Client: The target is a bacterial glycosyltransferase 2-like domain-containing protein: MSNVKISVVIPIYKVERYVAKTIESVQHQDFDSYEIILVDDGSPDNSGKICDQYAASDSRIKVIHKENGGVMSARFAGVDAAEGKYIAFLDGDDRMPPTALSNFYKAMKEKRS

The starting binder is a nanobody: DVQLVESGGGSVQAGGSLRLSCAASGRTDSIESFAWFRQAPGKEREFVVAIDRRGGPPSYADSVKGRFTISVDNAKDTVYLQMNSLKPEDTAVYYCAALYAYEGTAFFYIYWGLGTQVTVSS

Predicted structure:
């Protein structure tokens, strides 16, 4: 938590069929200094409940439930809650390749040398 | 490497108005959106408003809806915050933020300005 380098912000709206795989793609990253912020943007389906189920079993996951305001409002709600130096956005129906976080962080460290 | 410089802060009486500006310089082509945040003494930073520089409706915090208006001048890489009907609870340091996109990725860095003080007296 206090050593978070990357905050993965995932806006959630009408993605009950996909969101479990989306979350798992981040949980399976080969990088460990991250948090996941799931922003339920007033989803009318089971997306929000699924988010809560994943947060109950993984302390790296935070869930924000808010009234629907669109993707920009959901992204900034996640940014406001983020503790990481960098922000990664991932759509709630997409999957993150297994090395995405580690490759990005390595690239940023190399630029700083 | 983006620099953000806020201006327009000051002291006003409750009910008054102020207009904040935030001028972005450096590698501004990759900025996707601007936001205003504020921090009152002893409180956590809070979101005020955000706007995608290419269009679409701004997203306002409920506490400022109807009183604050954000706008962007893309030719000048400058974002503005018009603050009307100011209340003592609006007293804070106001920070401009820019969401910088790393091209070809889903990754972003958030740049912050140094802030400008807004003081609203009753």
């Amino acid at each position: 938590m206090s050593n978070v380098k990357i905050s993965v912000v995932i806006p959630i709206y009408k993605v009950e069929r996909y969101v479990a795989k989306t979350i798992e793609s981040v949980q399976h990253q080969d990088f460990d200094s991250y948090e996941i912020i799931l922003v339920d943007d007033g989803s009318p389906d089971n997306s929000g409940k699924i988010c809560d189920q994943y947060a109950a079993s993984d302390s790296r996951i935070k869930v924000i439930h808010k009234e629907n305001g669109g993707v920009m409002s959901a992204r900034f709600a996640g940014v406001d809650a983020a503790e990481g130096k960098y922000i990664a956005f991932l759509d709630g129906d997409d999957r993150m390749p297994p090395t995405a976080l580690s490759n990005f962080y390595k690239a940023m460290k190399e630029k700083r040398s | 490497d983006v620099q953000l410089v806020e201006s327009g802060g000051g002291s006003v009486q409750a009910g008054g108005s102020l207009r904040l500006s935030c001028a972005a310089s450096g590698r501004t082509d990759s900025i996707e959106s601007f936001a205003w945040f504020r921090q009152a003494p002893g409180k956590e930073r809070e979101f005020v408003v955000a706007i995608d520089r290419r269009g679409g409706p701004p997203s306002y915090a409920d506490s400022v809806k109807g009183r604050f208006t954000i706008s962007v001048d893309n030719a000048k890489d400058t974002v503005y915050l018009q603050m009307n009907s100011l209340k003592p609870e609006d007293t804070a340091v106001y920070y401009c933020a820019a969401l910088y996109a790393y091209e070809g990725t889903a990754f972003f860095y958030i740049y912050w300005g140094l802030g400008t003080q807004v003081t609203v007296s009753s």

Where does it sit?

Consultant: Numbering each chain sequentially, the binder's CDR3 loop pairs with the target strand Y86 to F89 and reaches helical target residues L101 and F104. CDR1, CDR2 and the framework cover another helix, around target F76. All structures and binding outcomes here are computational estimates, and none has been measured.

Client: Binder F107 rests against target I6, A88, L101 and F104. In which direction does F107A push binding?

Consultant: Sharply downward, in the prediction. No reliable pose emerges, probably because a methyl group cannot fill the ring's hydrophobic pocket.

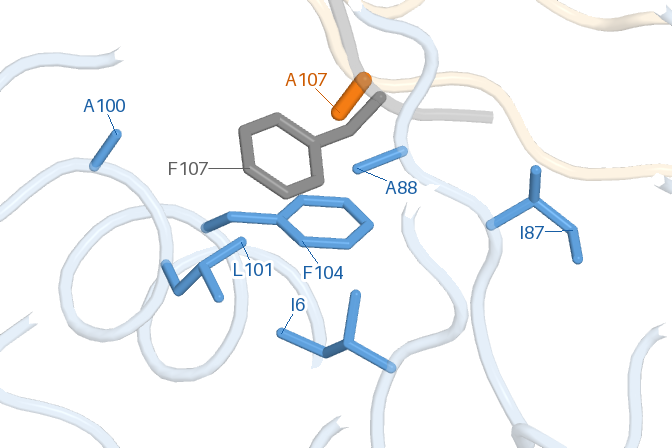
F107A near target I6, A88, L101 and F104, with the old side chain gray, the new one orange and target residues blue. These views use one predicted model apiece and draw its polar contacts as dashes; only those that persist from model to model count as bonds in the text.

Client: Binder Y102 touches target F104 and M108. Does Y102L favour or disfavour complex formation?

Consultant: It is predicted to favour it, making this variant the current lead. Leucine contacts target Y86 and F104, and binder T105 reaches that F104 too, although binder A106 loses its backbone hydrogen bond to target F89. A compact nonpolar group may fit better here.

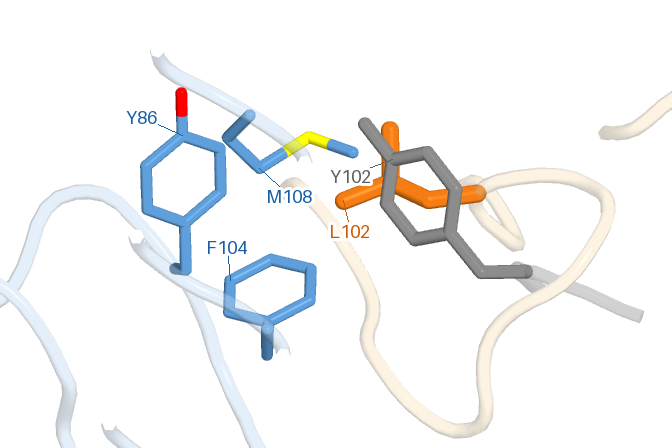
Y102L beside target Y86, F104 and M108.

Client: Binder Y109 lies against target K85. Does Y109E damage binding?

Consultant: It doesn't; predicted binding improves, and the swap is kept. Glutamate forms a salt bridge with target K85 and touches target Y86, so charge pairing may contribute.

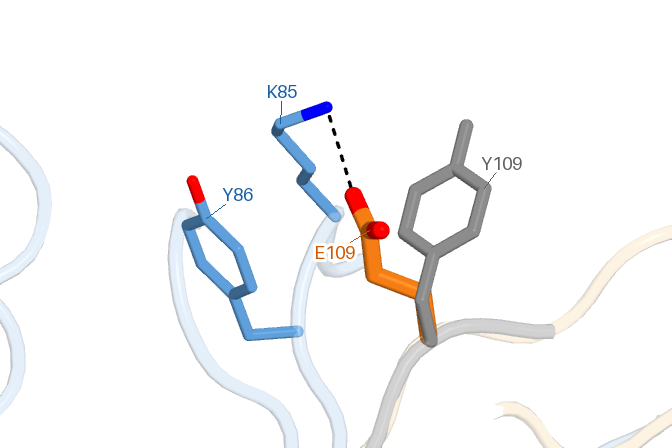
Y109E beside target K85 and Y86.

Client: Binder L99 and F108 both contact target F89, and F108 hydrogen-bonds to target I87, backbone to backbone. How would L99N/F108I fare?

Consultant: Likely far worse than the current lead, with no dependable pose. Nonpolar cover over target F89 may be lost, but neither swap can be blamed alone.

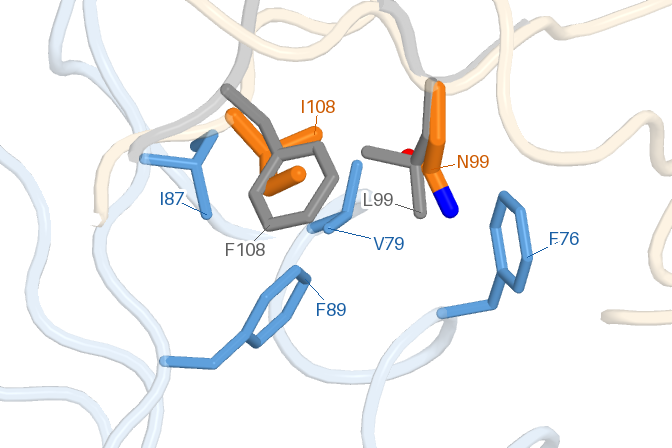
L99N/F108I laid onto the earlier design's pose, near target F76, V79, I87 and F89.

Client: Binder F107 now touches target A88, L101 and F104. Which way does F107K move binding?

Consultant: Steeply downward, as modelled. The pose shifts, lysine lies against target F104 and M108, and the backbone bond to target I87 disappears. The pocket probably resists a buried charge.

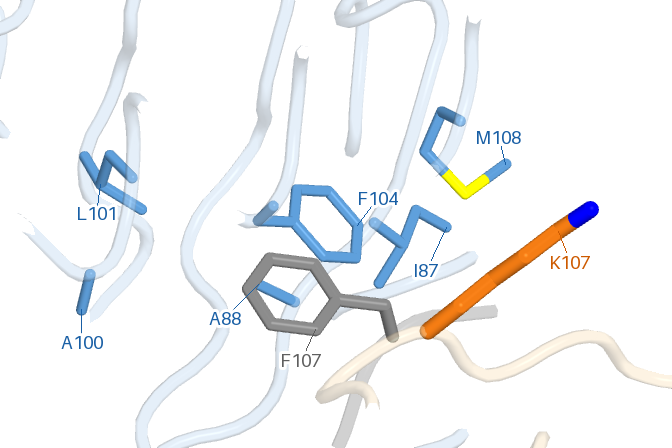
F107K near target A88, L101, F104 and M108.

Client: Back at the binder pair covering target F89, is complex formation favoured by L99F/F108L?

Consultant: It is strongly disfavoured in the prediction, and the binder has no convincing placement. Both residues remain hydrophobic, which suggests that shape matters too.

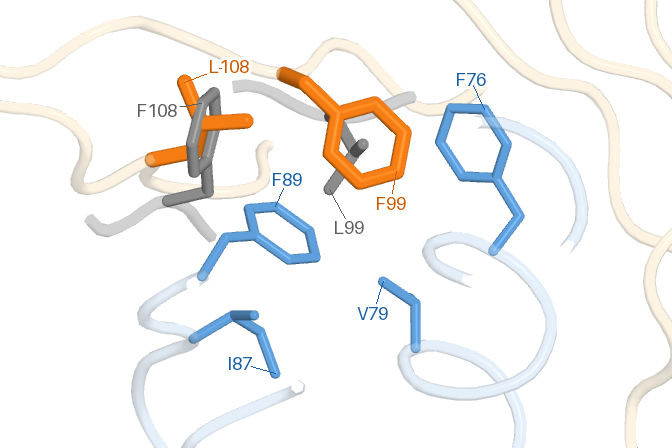
L99F/F108L near target F76, V79, I87 and F89.

Client: Does L99Y alone, replacing a leucine that contacts target F89, harm binding?

Consultant: It does; predicted binding suffers badly. There is no trustworthy pose to inspect, but an aromatic ring may be too bulky here.

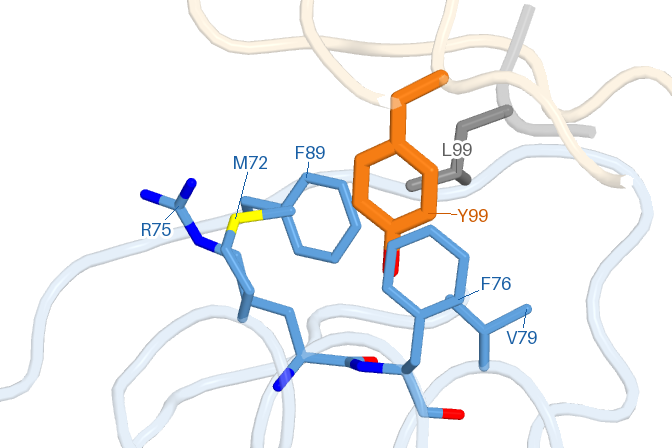
L99Y near target M72, F76, V79 and F89.

Client: Were the binder to carry F107P, removing the aromatic ring from target A88, L101 and F104, how would it do?

Consultant: Likely much worse. Proline touches target F104 and M108, while binder E109 trades its salt bridge with target K85 for one with R112. Proline probably underfills the pocket and may distort the loop.

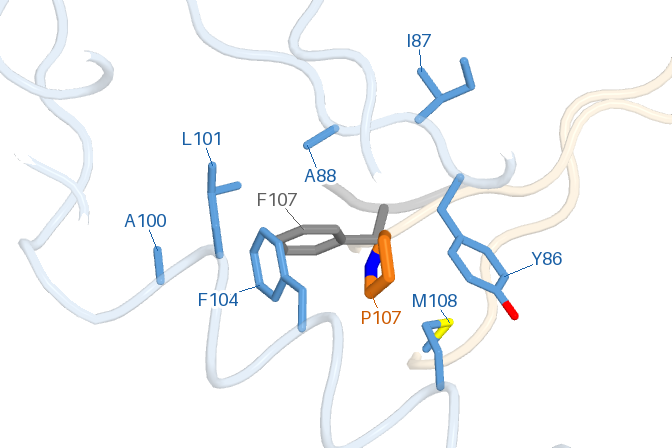
F107P near target A88, L101, F104 and M108.

Client: Binder D52 only grazes target M72, and binder A106 has no consistent contact. Where does D52Y/A106T push binding?

Consultant: Upward, by prediction, and both swaps join the current lead. Tyrosine settles against target M72, and threonine restores the backbone bond to target F89. Aromatic rings suit methionine and threonine favours extended strands, so either could be responsible.

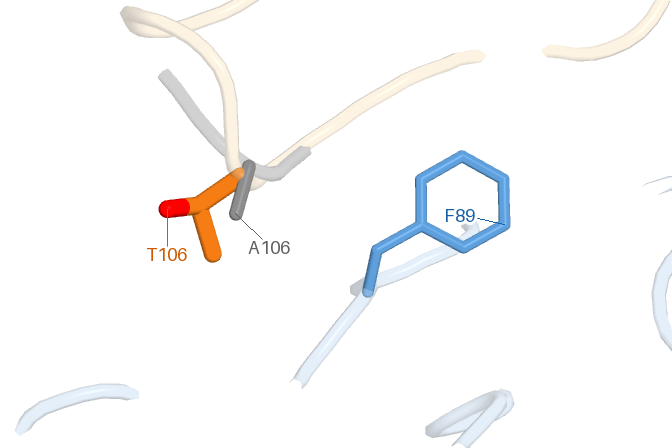
A106T beside target F89.

Client: Binder S33 touches target F76, while binder F108 engages target I87 and F89. Is the complex favoured or disfavoured by S33L/F108W?

Consultant: Heavily disfavoured, as computed. Tryptophan keeps the old contacts, but leucine meets target M72 instead of F76, and binder A50 loses touch with that methionine. Either larger side chain might crowd the interface.

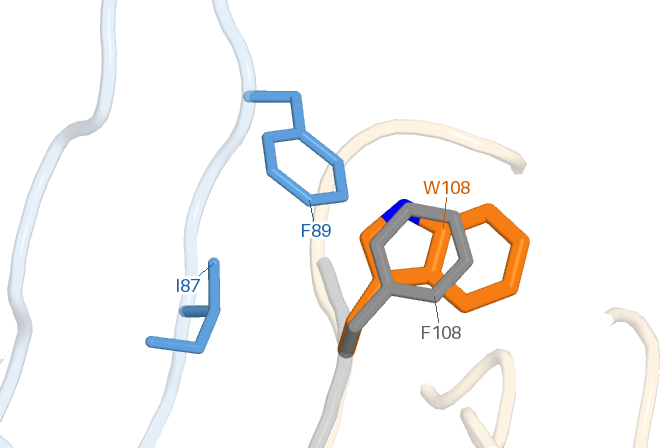
F108W beside target I87 and F89.

Client: Does F108D, at that same contact with target I87 and F89, hurt binding?

Consultant: It does; expected binding falls greatly. Those contacts persist, but binder T106 loses its backbone bond and binder E109 its bridge to target K85. A carboxylate is probably a poor neighbour for this nonpolar patch.

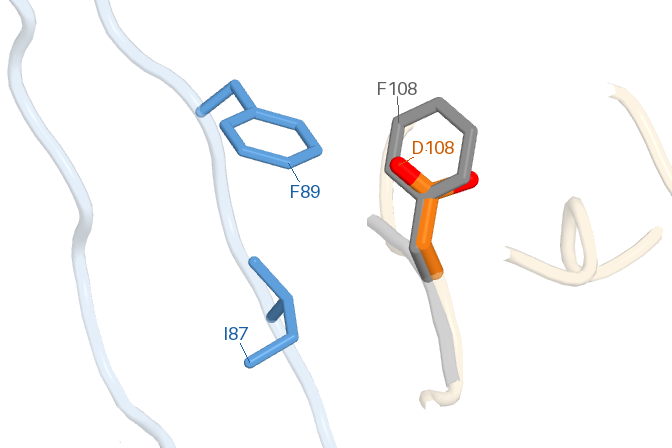
F108D beside target I87 and F89.

Client: Binder F34 only brushes target F76. How would F34P/F108V compare, again replacing the ring on target F89?

Consultant: Likely far below the current lead. Valine touches target I87 and F89, proline makes no lasting contact, and binder T106 loses its backbone bond. Valine may be too small, or proline may disturb the nanobody's fold.

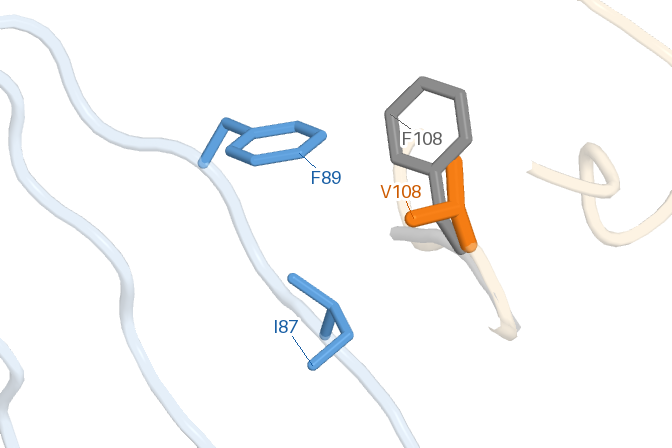
F108V beside target I87 and F89.

Client: Binder L99 now spans target F76 and F89, and binder L102 spans target Y86 and F104. In which direction does L99I/L102A send binding?

Consultant: Far downward, the prediction says. Isoleucine exchanges target F89 for V79, alanine loses target Y86, and the bridge to target K85 goes. Looser packing along the strand, from either swap, could explain it.

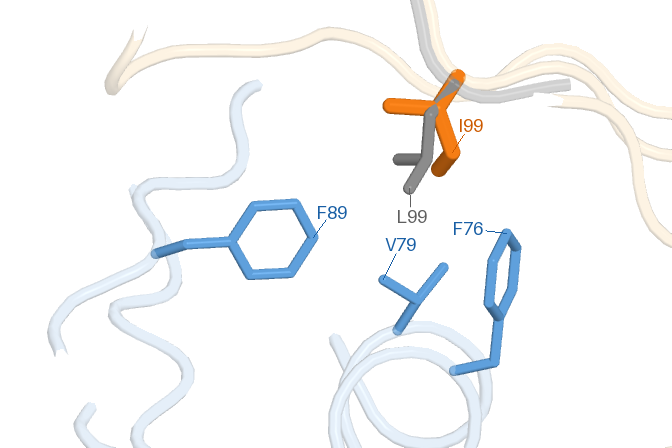
L99I near target F76, V79 and F89.

Client: Does F107E, replacing the ring among target A88, L101 and F104, favour complex formation?

Consultant: It is predicted to disfavour it. Of those three, glutamate retains only F104. Binder I110 gains a backbone bond to target K85, apparently too little to offset the lost packing.

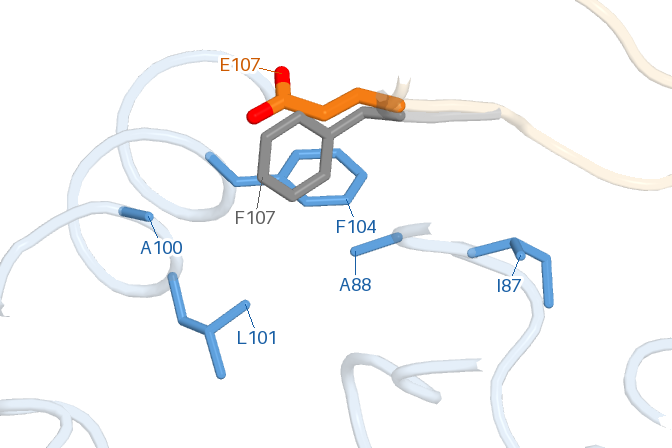
F107E near target A88, L101 and F104.

Client: Binder Y52 rests on target M72, and binder F34 skims target F76. Is F34P/Y52A damaging?

Consultant: It is; modelled binding suffers. Alanine hardly reaches target M72, and proline has no stable contact. That fits a useful role for the tyrosine, though proline could also cause the loss.

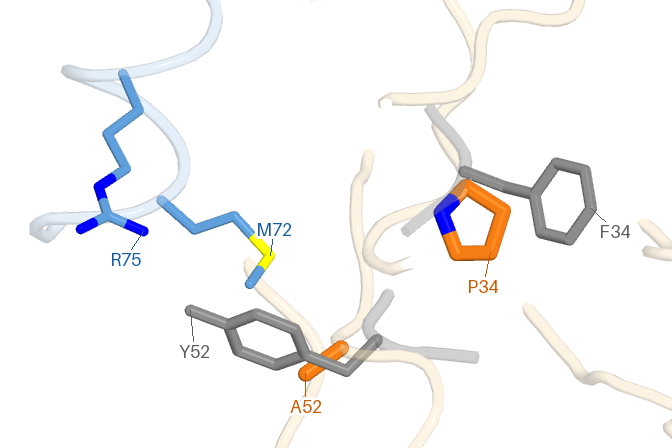
F34P/Y52A with target M72 and R75.

Client: How would F107W fare in the phenylalanine's place against target A88, L101 and F104?

Consultant: Likely on par with the current lead, which stays. Tryptophan keeps those contacts and adds target I6 and A100. The pocket seems to accept a larger aromatic without rewarding it.

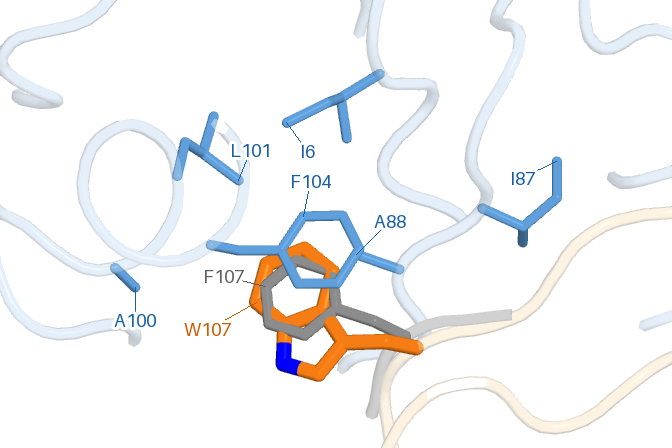
F107W near target I6, A88, A100, L101 and F104.

Client: Binder E109 now bridges to target K85 and R112 and touches target Y86, while binder I110 contacts target V79. Which way does E109K/I110S push binding?

Consultant: Nowhere; predicted binding stays about level, and the swaps are not kept. Lysine retains target Y86 without the salt bridges, and serine scarcely reaches target V79, which binder L99 picks up. The bridges therefore look dispensable, and the contacts don't fully explain the earlier gain from Y109E.

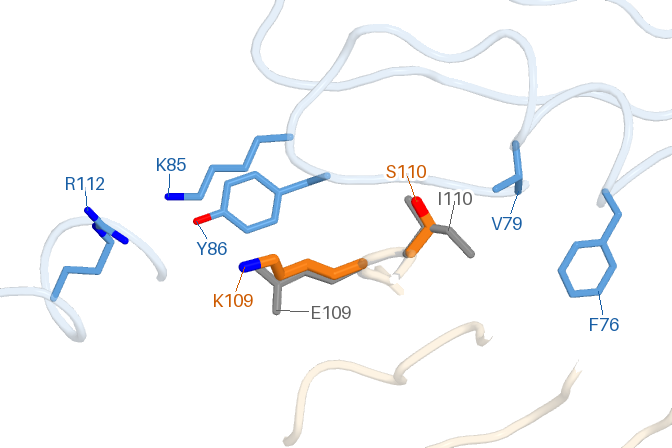
E109K/I110S near target V79, K85, Y86 and R112.

Client: Which design comes out best?

Consultant: The variant carrying D52Y/Y102L/A106T/Y109E, predicted to bind far better than the start, with a confidently modelled interface: DVQLVESGGGSVQAGGSLRLSCAASGRTDSIESFAWFRQAPGKEREFVVAIYRRGGPPSYADSVKGRFTISVDNAKDTVYLQMNSLKPEDTAVYYCAALYALEGTTFFEIYWGLGTQVTVSS

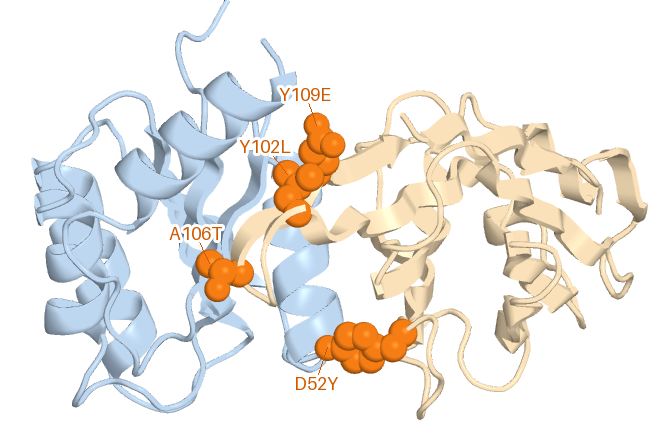
The final complex, with the target pale blue, the binder pale orange and side chains that differ from the start as orange spheres.

Client: What does this target want from a binder?

Consultant: The predictions favour a CDR3 that pairs with target I87 and F89 through its backbone and packs closely around them. That means an aromatic at binder 107, leucine at 102 against target Y86 and F104, and binder L99 and F108 over target F89. They also favour binder Y52 and T106 together, with the surface around target F76 kept covered. Glutamate suits binder 109, though its charge appears negotiable.

They argue against alanine, proline or charge at binder 107, tyrosine at 99 and aspartate at 108. Other replacements at binder 99 and 108, along with L33, P34 and A102, also look risky, although that evidence comes only from paired swaps.